The target is a P-II family nitrogen regulator from Methanoregula, a member of a family of signalling proteins that help control nitrogen metabolism.

Target sequence: MKMIWAMIRPESVQPVITELDNAGICGMTRIKGTGFSRDLGVTPGNIQNPEIPKEILMIVVPDAEVAKAVMLIRTAAKSGPKNIAEGGMIDYGNIFVTYVEESFPIRTAGKTGGILKI

The site is mostly helical, spanning parts of target residues Gln14 to Asn22 and Asp63 to Lys78, along with the loop from Ser79 to Lys82. The binder is a 126-residue nanobody with three binding loops, CDR1, CDR2 and CDR3, numbered sequentially rather than by an antibody scheme.

Starting nanobody: EVQLVESGGGLVQPGGSLRLSCAASGRPISDIDMAWFRQAPGQEREFVAGIYADDDTVLYADSVRGRFTNSRDNSKNTLYLQMNSLRAEDTAVYYCAALLPVWDPGTGRNRIRFYWGQGTLVTVSS

A model of the two together, with the target as the first chain:
């Protein structure tokens, strides 16, 4: 199994979710935050407030689906309503893939009484 | 719209090689993300390889990594899949796909639409 970390623009989140869902890739976690660009050509201290809104989608997929998922995320993130260049280049974000050693679903014992209180 | 025509399939022995071609028309492939999929009898279509428009980065399914090479020639508007060290489990109909944003009035936003070729059959058998 692999974890996909899609660090993308907020406006790209819904297009990405939609295309992953259409492809049968479900079960993702969304995290809102801010980020810096490490490739600004200056240290972070040279920019008064370089924090840019970003969102992270965390998606666990089988190894066989990683390449398809990565391609769909990149294509969907670039098809959003703000594909107009701002100051030359658009920072669409980045995708990281990490190994998942083990996964332990919390609800697997929930079949023993039908108790779903979440 | 884009139209895709695959060719180069055939019968080959295990360990052999084939080169698939996907001729595109209607749009320059330099502007679009493209992929190869395959479908074995009784199975769903499986991702094989993809190539990005803007930097020619190539992605491979783990099952084909190191054996297949995905590439394109923008001057011929053609995508290629070089398949080496073929195995029986590579037997499938291979499809070329183009991934394009298309306006979806039902959702009020763009959706990615897959444009498929008709497929080319690859049979790996002794």

All structures and outcomes here are computed predictions, not laboratory measurements. Each mutant is made from and compared with the reference, the best design so far.

## Mutant 1: L59F and R111Q

What happens with L59F in CDR2 and R111Q in CDR3?

Result: Predicted binding is much weaker, and the starting design remains the reference. Binder Leu59 lies against target Ala67, Val70 and Met71, while binder Arg111 touches target Thr18 and forms a salt bridge with Glu19. Phenylalanine may crowd the first patch, and glutamine lacks the charge for the second, but the mutant has no reliable pose to check either idea.

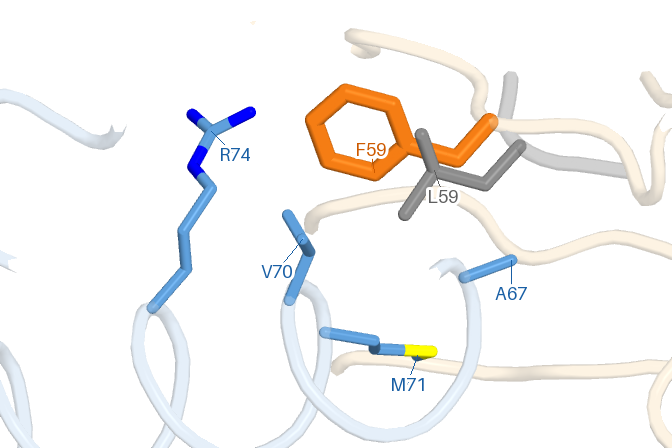
L59F near target Ala67, Val70, Met71 and Arg74, with the old side chain gray, the new one orange and target residues blue. These views use one predicted model apiece and draw its polar contacts as dashes; the description keeps to bonds found in a majority of the models.

## Mutant 2: D33E and T57R

How does the nanobody respond to D33E in CDR1 and T57R in CDR2?

Result: The pair is predicted to impair binding and is dropped. In the reference, Asp33 hydrogen-bonds to target Thr75, and Thr57 grazes target Arg74. The mutant cannot be placed with confidence. A longer acid might overshoot its partner, or the new arginine might repel Arg74.

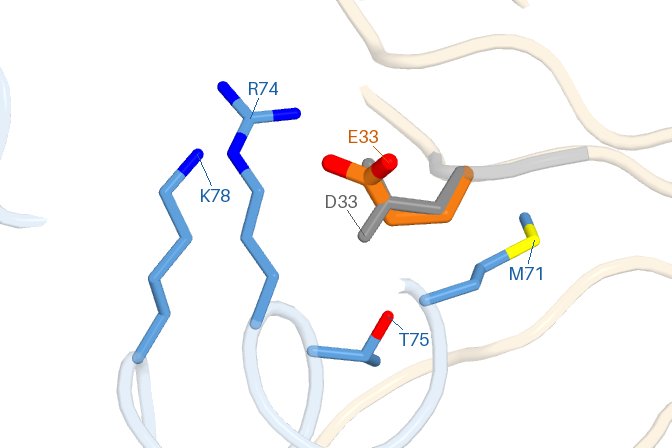
D33E beside target Met71, Arg74, Thr75 and Lys78.

## Mutant 3: D54N and I112L

What follows from D54N in CDR2 and I112L in CDR3?

Result: This mutant is expected to be a weaker binder, so the reference stands. Binder Asp54 pairs with target Arg74 and Lys78, whereas neutral asparagine finds no lasting partner. Leu112 keeps isoleucine's backbone hydrogen bond to target Glu19 and its packing on Glu19, Thr75 and Ala76. Nearby, binder Arg109 leaves target Gln14, and Arg111 trades Thr18 and Glu19 for Asn22. Either the lost charge or these CDR3 shifts could be responsible.

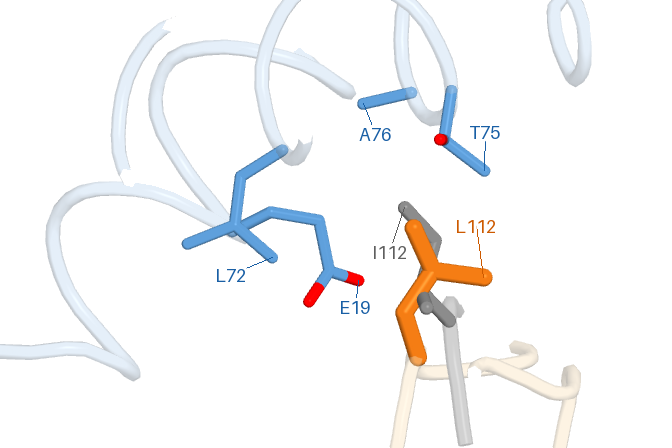
I112L among target Glu19, Leu72, Thr75 and Ala76.

## Mutant 4: M34E and T57E

What do M34E in CDR1 and T57E in CDR2 do?

Result: Predicted binding is about the same, and neither change is kept. Binder position 34 only brushes target Met71 with either side chain. Glu57 turns a glancing contact with target Arg74 into a salt bridge, and the contacts do not explain why no gain follows.

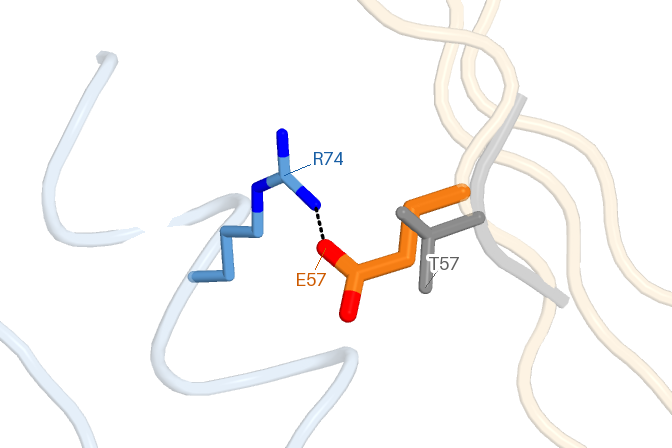
T57E next to target Arg74.

## Mutant 5: M34Y and D54Y

How do two tyrosines fare, M34Y in CDR1 and D54Y in CDR2?

Result: They are predicted to destabilize the complex and are discarded. Tyr34, like methionine, scarcely reaches target Met71, and Tyr54 gives up the salt bridges to target Arg74 and Lys78. Binder Ala35 also loses Met71, although Asp33, Asn110 and Ile112 gain packing. Lost charge pairing may contribute, but so may the bulky ring at 34.

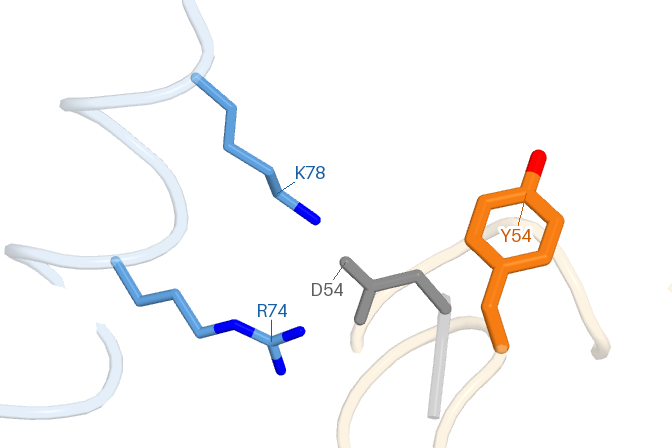
D54Y beside target Arg74 and Lys78.

## Mutant 6: R109G and N110Y

What about neighbouring changes in CDR3, R109G and N110Y?

Result: The pair is predicted to improve binding, and this mutant becomes the reference. Glycine gives up most of arginine's contact with target Gln14. However, where Asn110 only skims target Ser79, Tyr110 lies against Pro15, Ser79 and Gly80, and its backbone hydrogen-bonds to Gln14. Binder Asp33 gains target Met71 and a salt bridge to Lys78, while binder Ala35, Arg111 and Phe114 lose their holds on Met71, Glu19 and Leu72, respectively. The ring plausibly covers more surface, perhaps helped by glycine's flexibility.

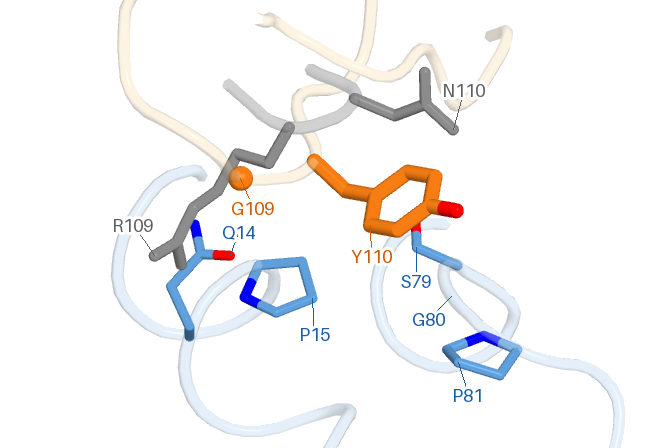
N110Y and R109G near target Gln14, Pro15, Ser79, Gly80 and Pro81.

## Mutant 7: D54Y and T57W

What does D54Y do on this reference, paired with T57W in CDR2?

Result: Predicted binding is essentially unchanged, and the reference stays. Neither ring settles on the target, so binder position 54 loses its salt bridge to target Arg74, and 57 loses its light touch there. Binder Asp33 now pairs with Arg74 and may compensate. Asp54 therefore seems dispensable in this setting.

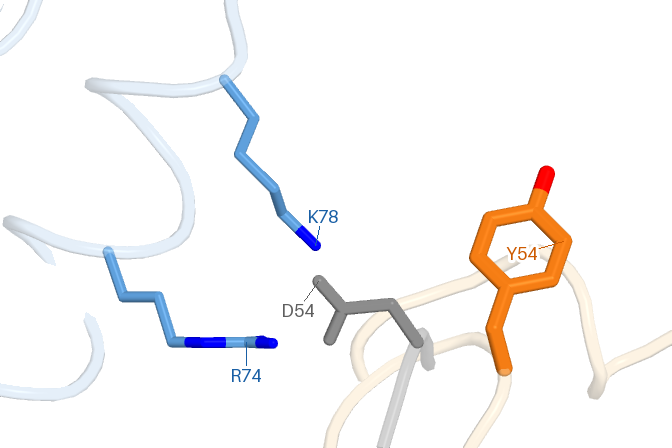
D54Y alongside target Arg74 and Lys78.

## Mutant 8: M34V and L99N

What comes of M34V in CDR1 and L99N in CDR3?

Result: A far weaker binder is expected, and both changes are dropped. In the reference, Met34 hardly meets target Met71, while Leu99 rests against it. Polar asparagine probably suits that hydrophobic contact poorly, though valine could also disturb the nanobody's core. No dependable pose emerges to settle the matter.

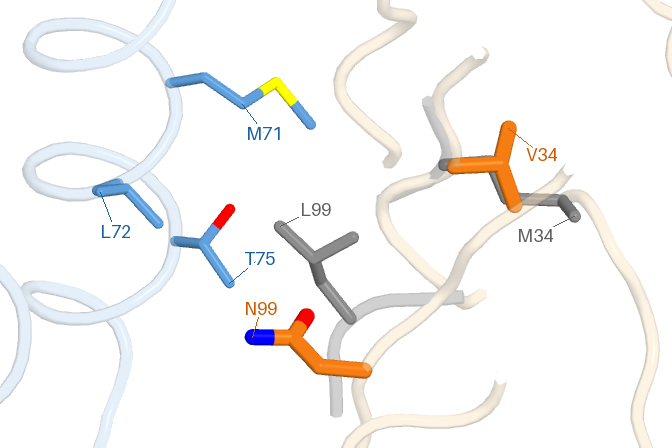
L99N and M34V, laid onto the reference's pose, near target Met71, Leu72 and Thr75.

## Mutant 9: Y52T and G109H

Where do Y52T in CDR2 and G109H in CDR3 lead?

Result: Predicted binding is stronger, and both changes enter the reference. Thr52 loses tyrosine's hydrogen bond to the target Val70 backbone but still contacts Met71 and Arg74. Where glycine offers almost nothing, His109 covers target Gln14, Pro15 and Thr18 and hydrogen-bonds to Thr18. Binder Arg111 regains its bridge to target Glu19, while Asp54 loses Arg74 and Tyr110 loses Gln14 and Pro15. Histidine's fit is a plausible cause, though the changes are not separated.

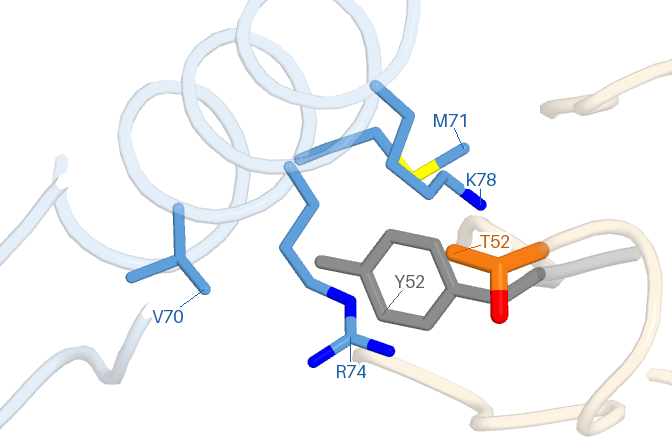
Y52T near target Val70, Met71, Arg74 and Lys78.

## Mutant 10: G50P and T57S

How does CDR2 take G50P and T57S?

Result: The changes are predicted to impair binding and are not retained. Pro50 presses on target Met71, which glycine only grazes, and Ser57 replaces threonine's packing on target Arg74 with a hydrogen bond. Binder Asp33 stops packing on target Thr75. Proline may strain the backbone or crowd this spot.

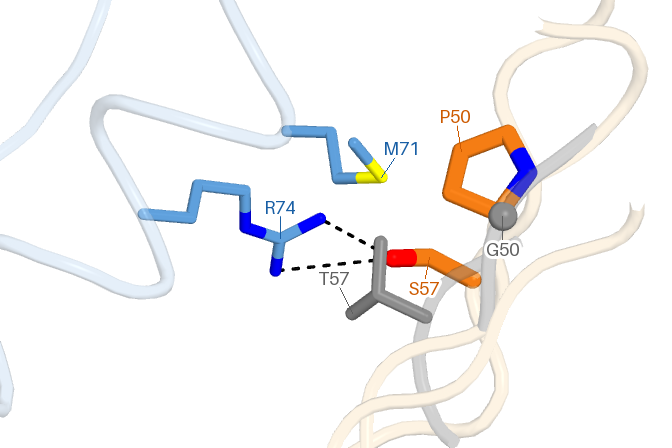
T57S and G50P beside target Met71 and Arg74.

## Mutant 11: G50N and F114L

And what of G50N in CDR2 with F114L in CDR3?

Result: Predicted binding is weaker, leaving the reference in place. Asn50 also reaches target Met71, but binder Asp33 and Thr52 lose their packing there, and Asp33 loses its packing on Thr75. Leu114 gives up phenylalanine's faint contact with target Leu72. Both replacements of Gly50 suggest that a side chain here displaces its neighbours, although neither is tested alone.

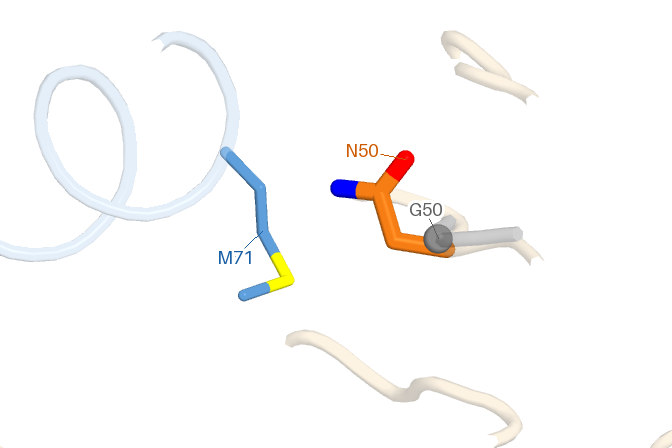
G50N next to target Met71.

## Mutant 12: D33N and P101H

What is the effect of D33N in CDR1 and P101H in CDR3?

Result: Little difference in binding is predicted, and the reference is kept. Asn33 preserves the contact with target Met71 and the hydrogen bond to Thr75, but loses the Lys78 salt bridge and the packing on Thr75. His101 keeps proline's contact with target Ser79 and adds packing and a hydrogen bond to the backbone at Thr75. The gains and losses may cancel.

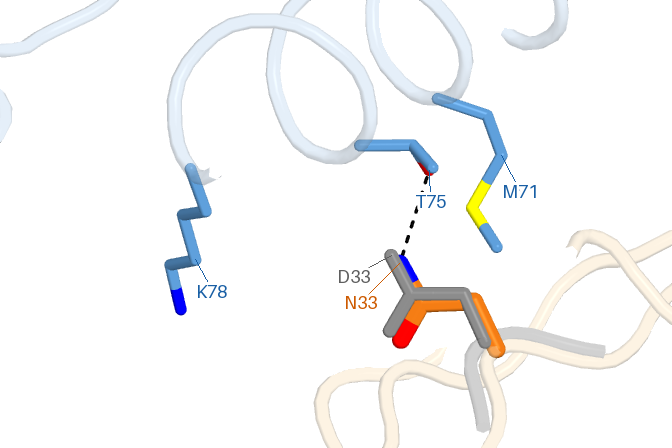
D33N among target Met71, Thr75 and Lys78.

## Mutant 13: R111K and I112T

What do R111K and I112T bring to CDR3?

Result: The mutant is expected to bind about as well as the reference, which stays. Lys111 loses arginine's contact with target Thr18 and only brushes Glu19. Thr112 loses target Thr75 and Ala76 but keeps isoleucine's packing and backbone hydrogen bond at Glu19. The lost side-chain contacts appear to matter little here.

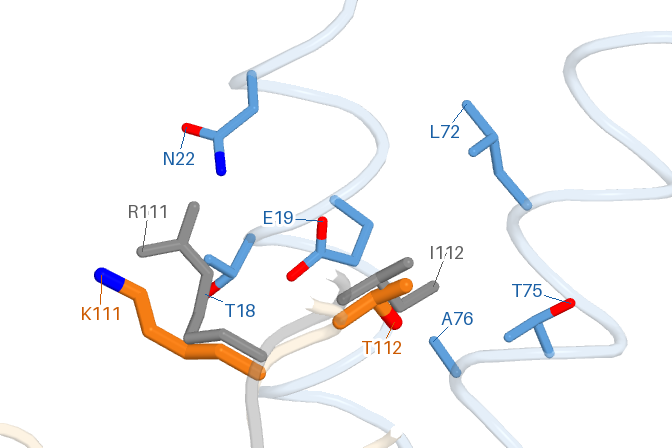
I112T and R111K near target Thr18, Glu19, Asn22, Leu72, Thr75 and Ala76.

## Mutant 14: R111K and F114Y

What if R111K is paired instead with F114Y, also in CDR3?

Result: Predicted binding holds level, and neither change is adopted. Lys111 touches target Thr18 without bridging to Glu19, again suggesting that this bridge is optional. Tyr114, like phenylalanine, sits at the fringe of target Leu72, and binder Leu99 loses target Thr75.

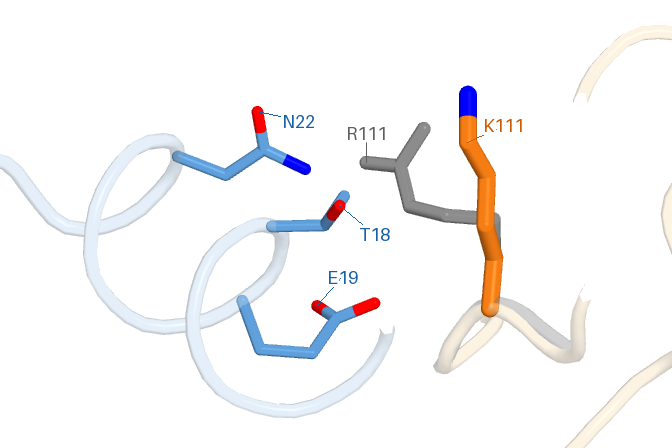
R111K beside target Thr18, Glu19 and Asn22.

## Mutant 15: T52D and F114Y

How does T52D in CDR2 combine with F114Y?

Result: The combination is predicted to stabilize the complex and becomes the reference. Asp52 exchanges threonine's packing on target Met71 and Arg74 for salt bridges to Arg74 and Lys78. Tyr114 remains marginal at target Leu72 and brings no gain in the previous mutant, so the acid between these positive charges is the likelier cause.

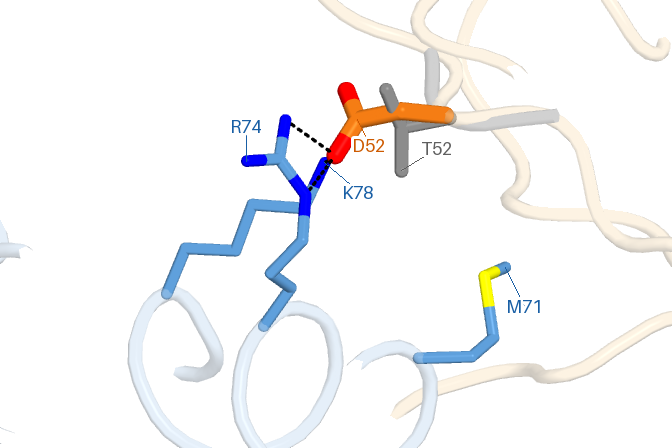
T52D near target Met71, Arg74 and Lys78.

## Mutant 16: D52N and H109Y

What happens with D52N in CDR2 and H109Y in CDR3?

Result: A weaker binder is expected, and the reference holds. Asn52 contacts target Met71 and hydrogen-bonds to Arg74 but cannot form aspartate's salt bridges. Binder Asp33 also loses target Lys78, and Leu99 loses Thr75. Tyr109 covers target Gln14, Pro15 and Thr18 as histidine does, with a hydrogen bond to Thr18, so the missing charge at 52 is the more plausible explanation.

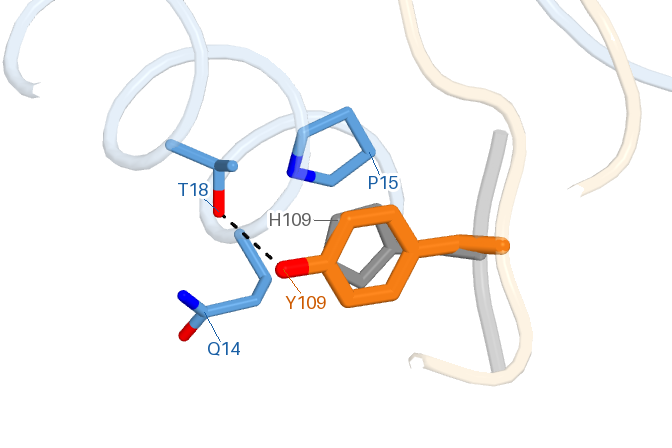
H109Y against target Gln14, Pro15 and Thr18.

## What the target wants

The best design is mutant 15, carrying Y52D, R109H, N110Y and F114Y relative to the start. Its predicted binding is much stronger than the starting nanobody's, and its interface is modelled with confidence.

Final nanobody: EVQLVESGGGLVQPGGSLRLSCAASGRPISDIDMAWFRQAPGQEREFVAGIDADDDTVLYADSVRGRFTNSRDNSKNTLYLQMNSLRAEDTAVYYCAALLPVWDPGTGHYRIRYYWGQGTLVTVSS

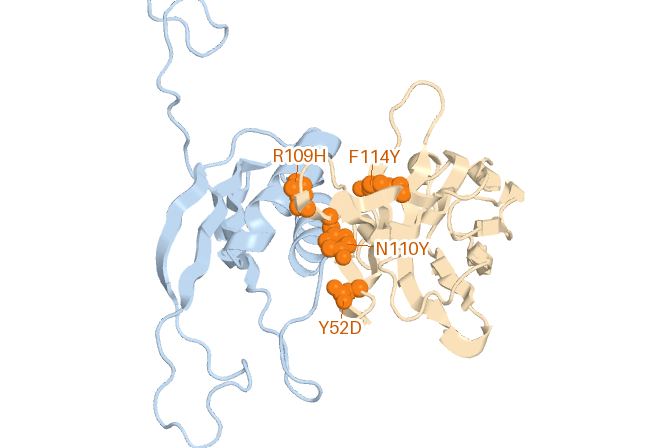
The final complex, with the target pale blue, the binder pale orange and side chains that differ from the start as orange spheres.

The predictions favor acids facing target Arg74 and Lys78, especially binder Asp52, supported by Asp33, Asp54 and Asp55, though an acid at 57 shows no benefit. Short side chains at 33 retain the hydrogen bond to target Thr75. They also favor hydrophobic cover along this helix: binder Phe47 and Leu59 around target Met71, and Leu99 at Thr75.

In CDR3, the predictions favor rings, with binder His109 against target Gln14, Pro15 and Thr18, and Tyr110 against Ser79 and Gly80. The backbone of binder residue 112 hydrogen-bonds to target Glu19 with every side chain tried, while position 111 tolerates lysine.

Because changes come in pairs, the cautions are inferences. The predictions argue against replacing binder Gly50, neutralizing Asp52, or bringing a positive charge near target Arg74. The largest predicted losses accompany a bulkier residue at binder position 59 or a polar one at 99, so both leucines are best kept.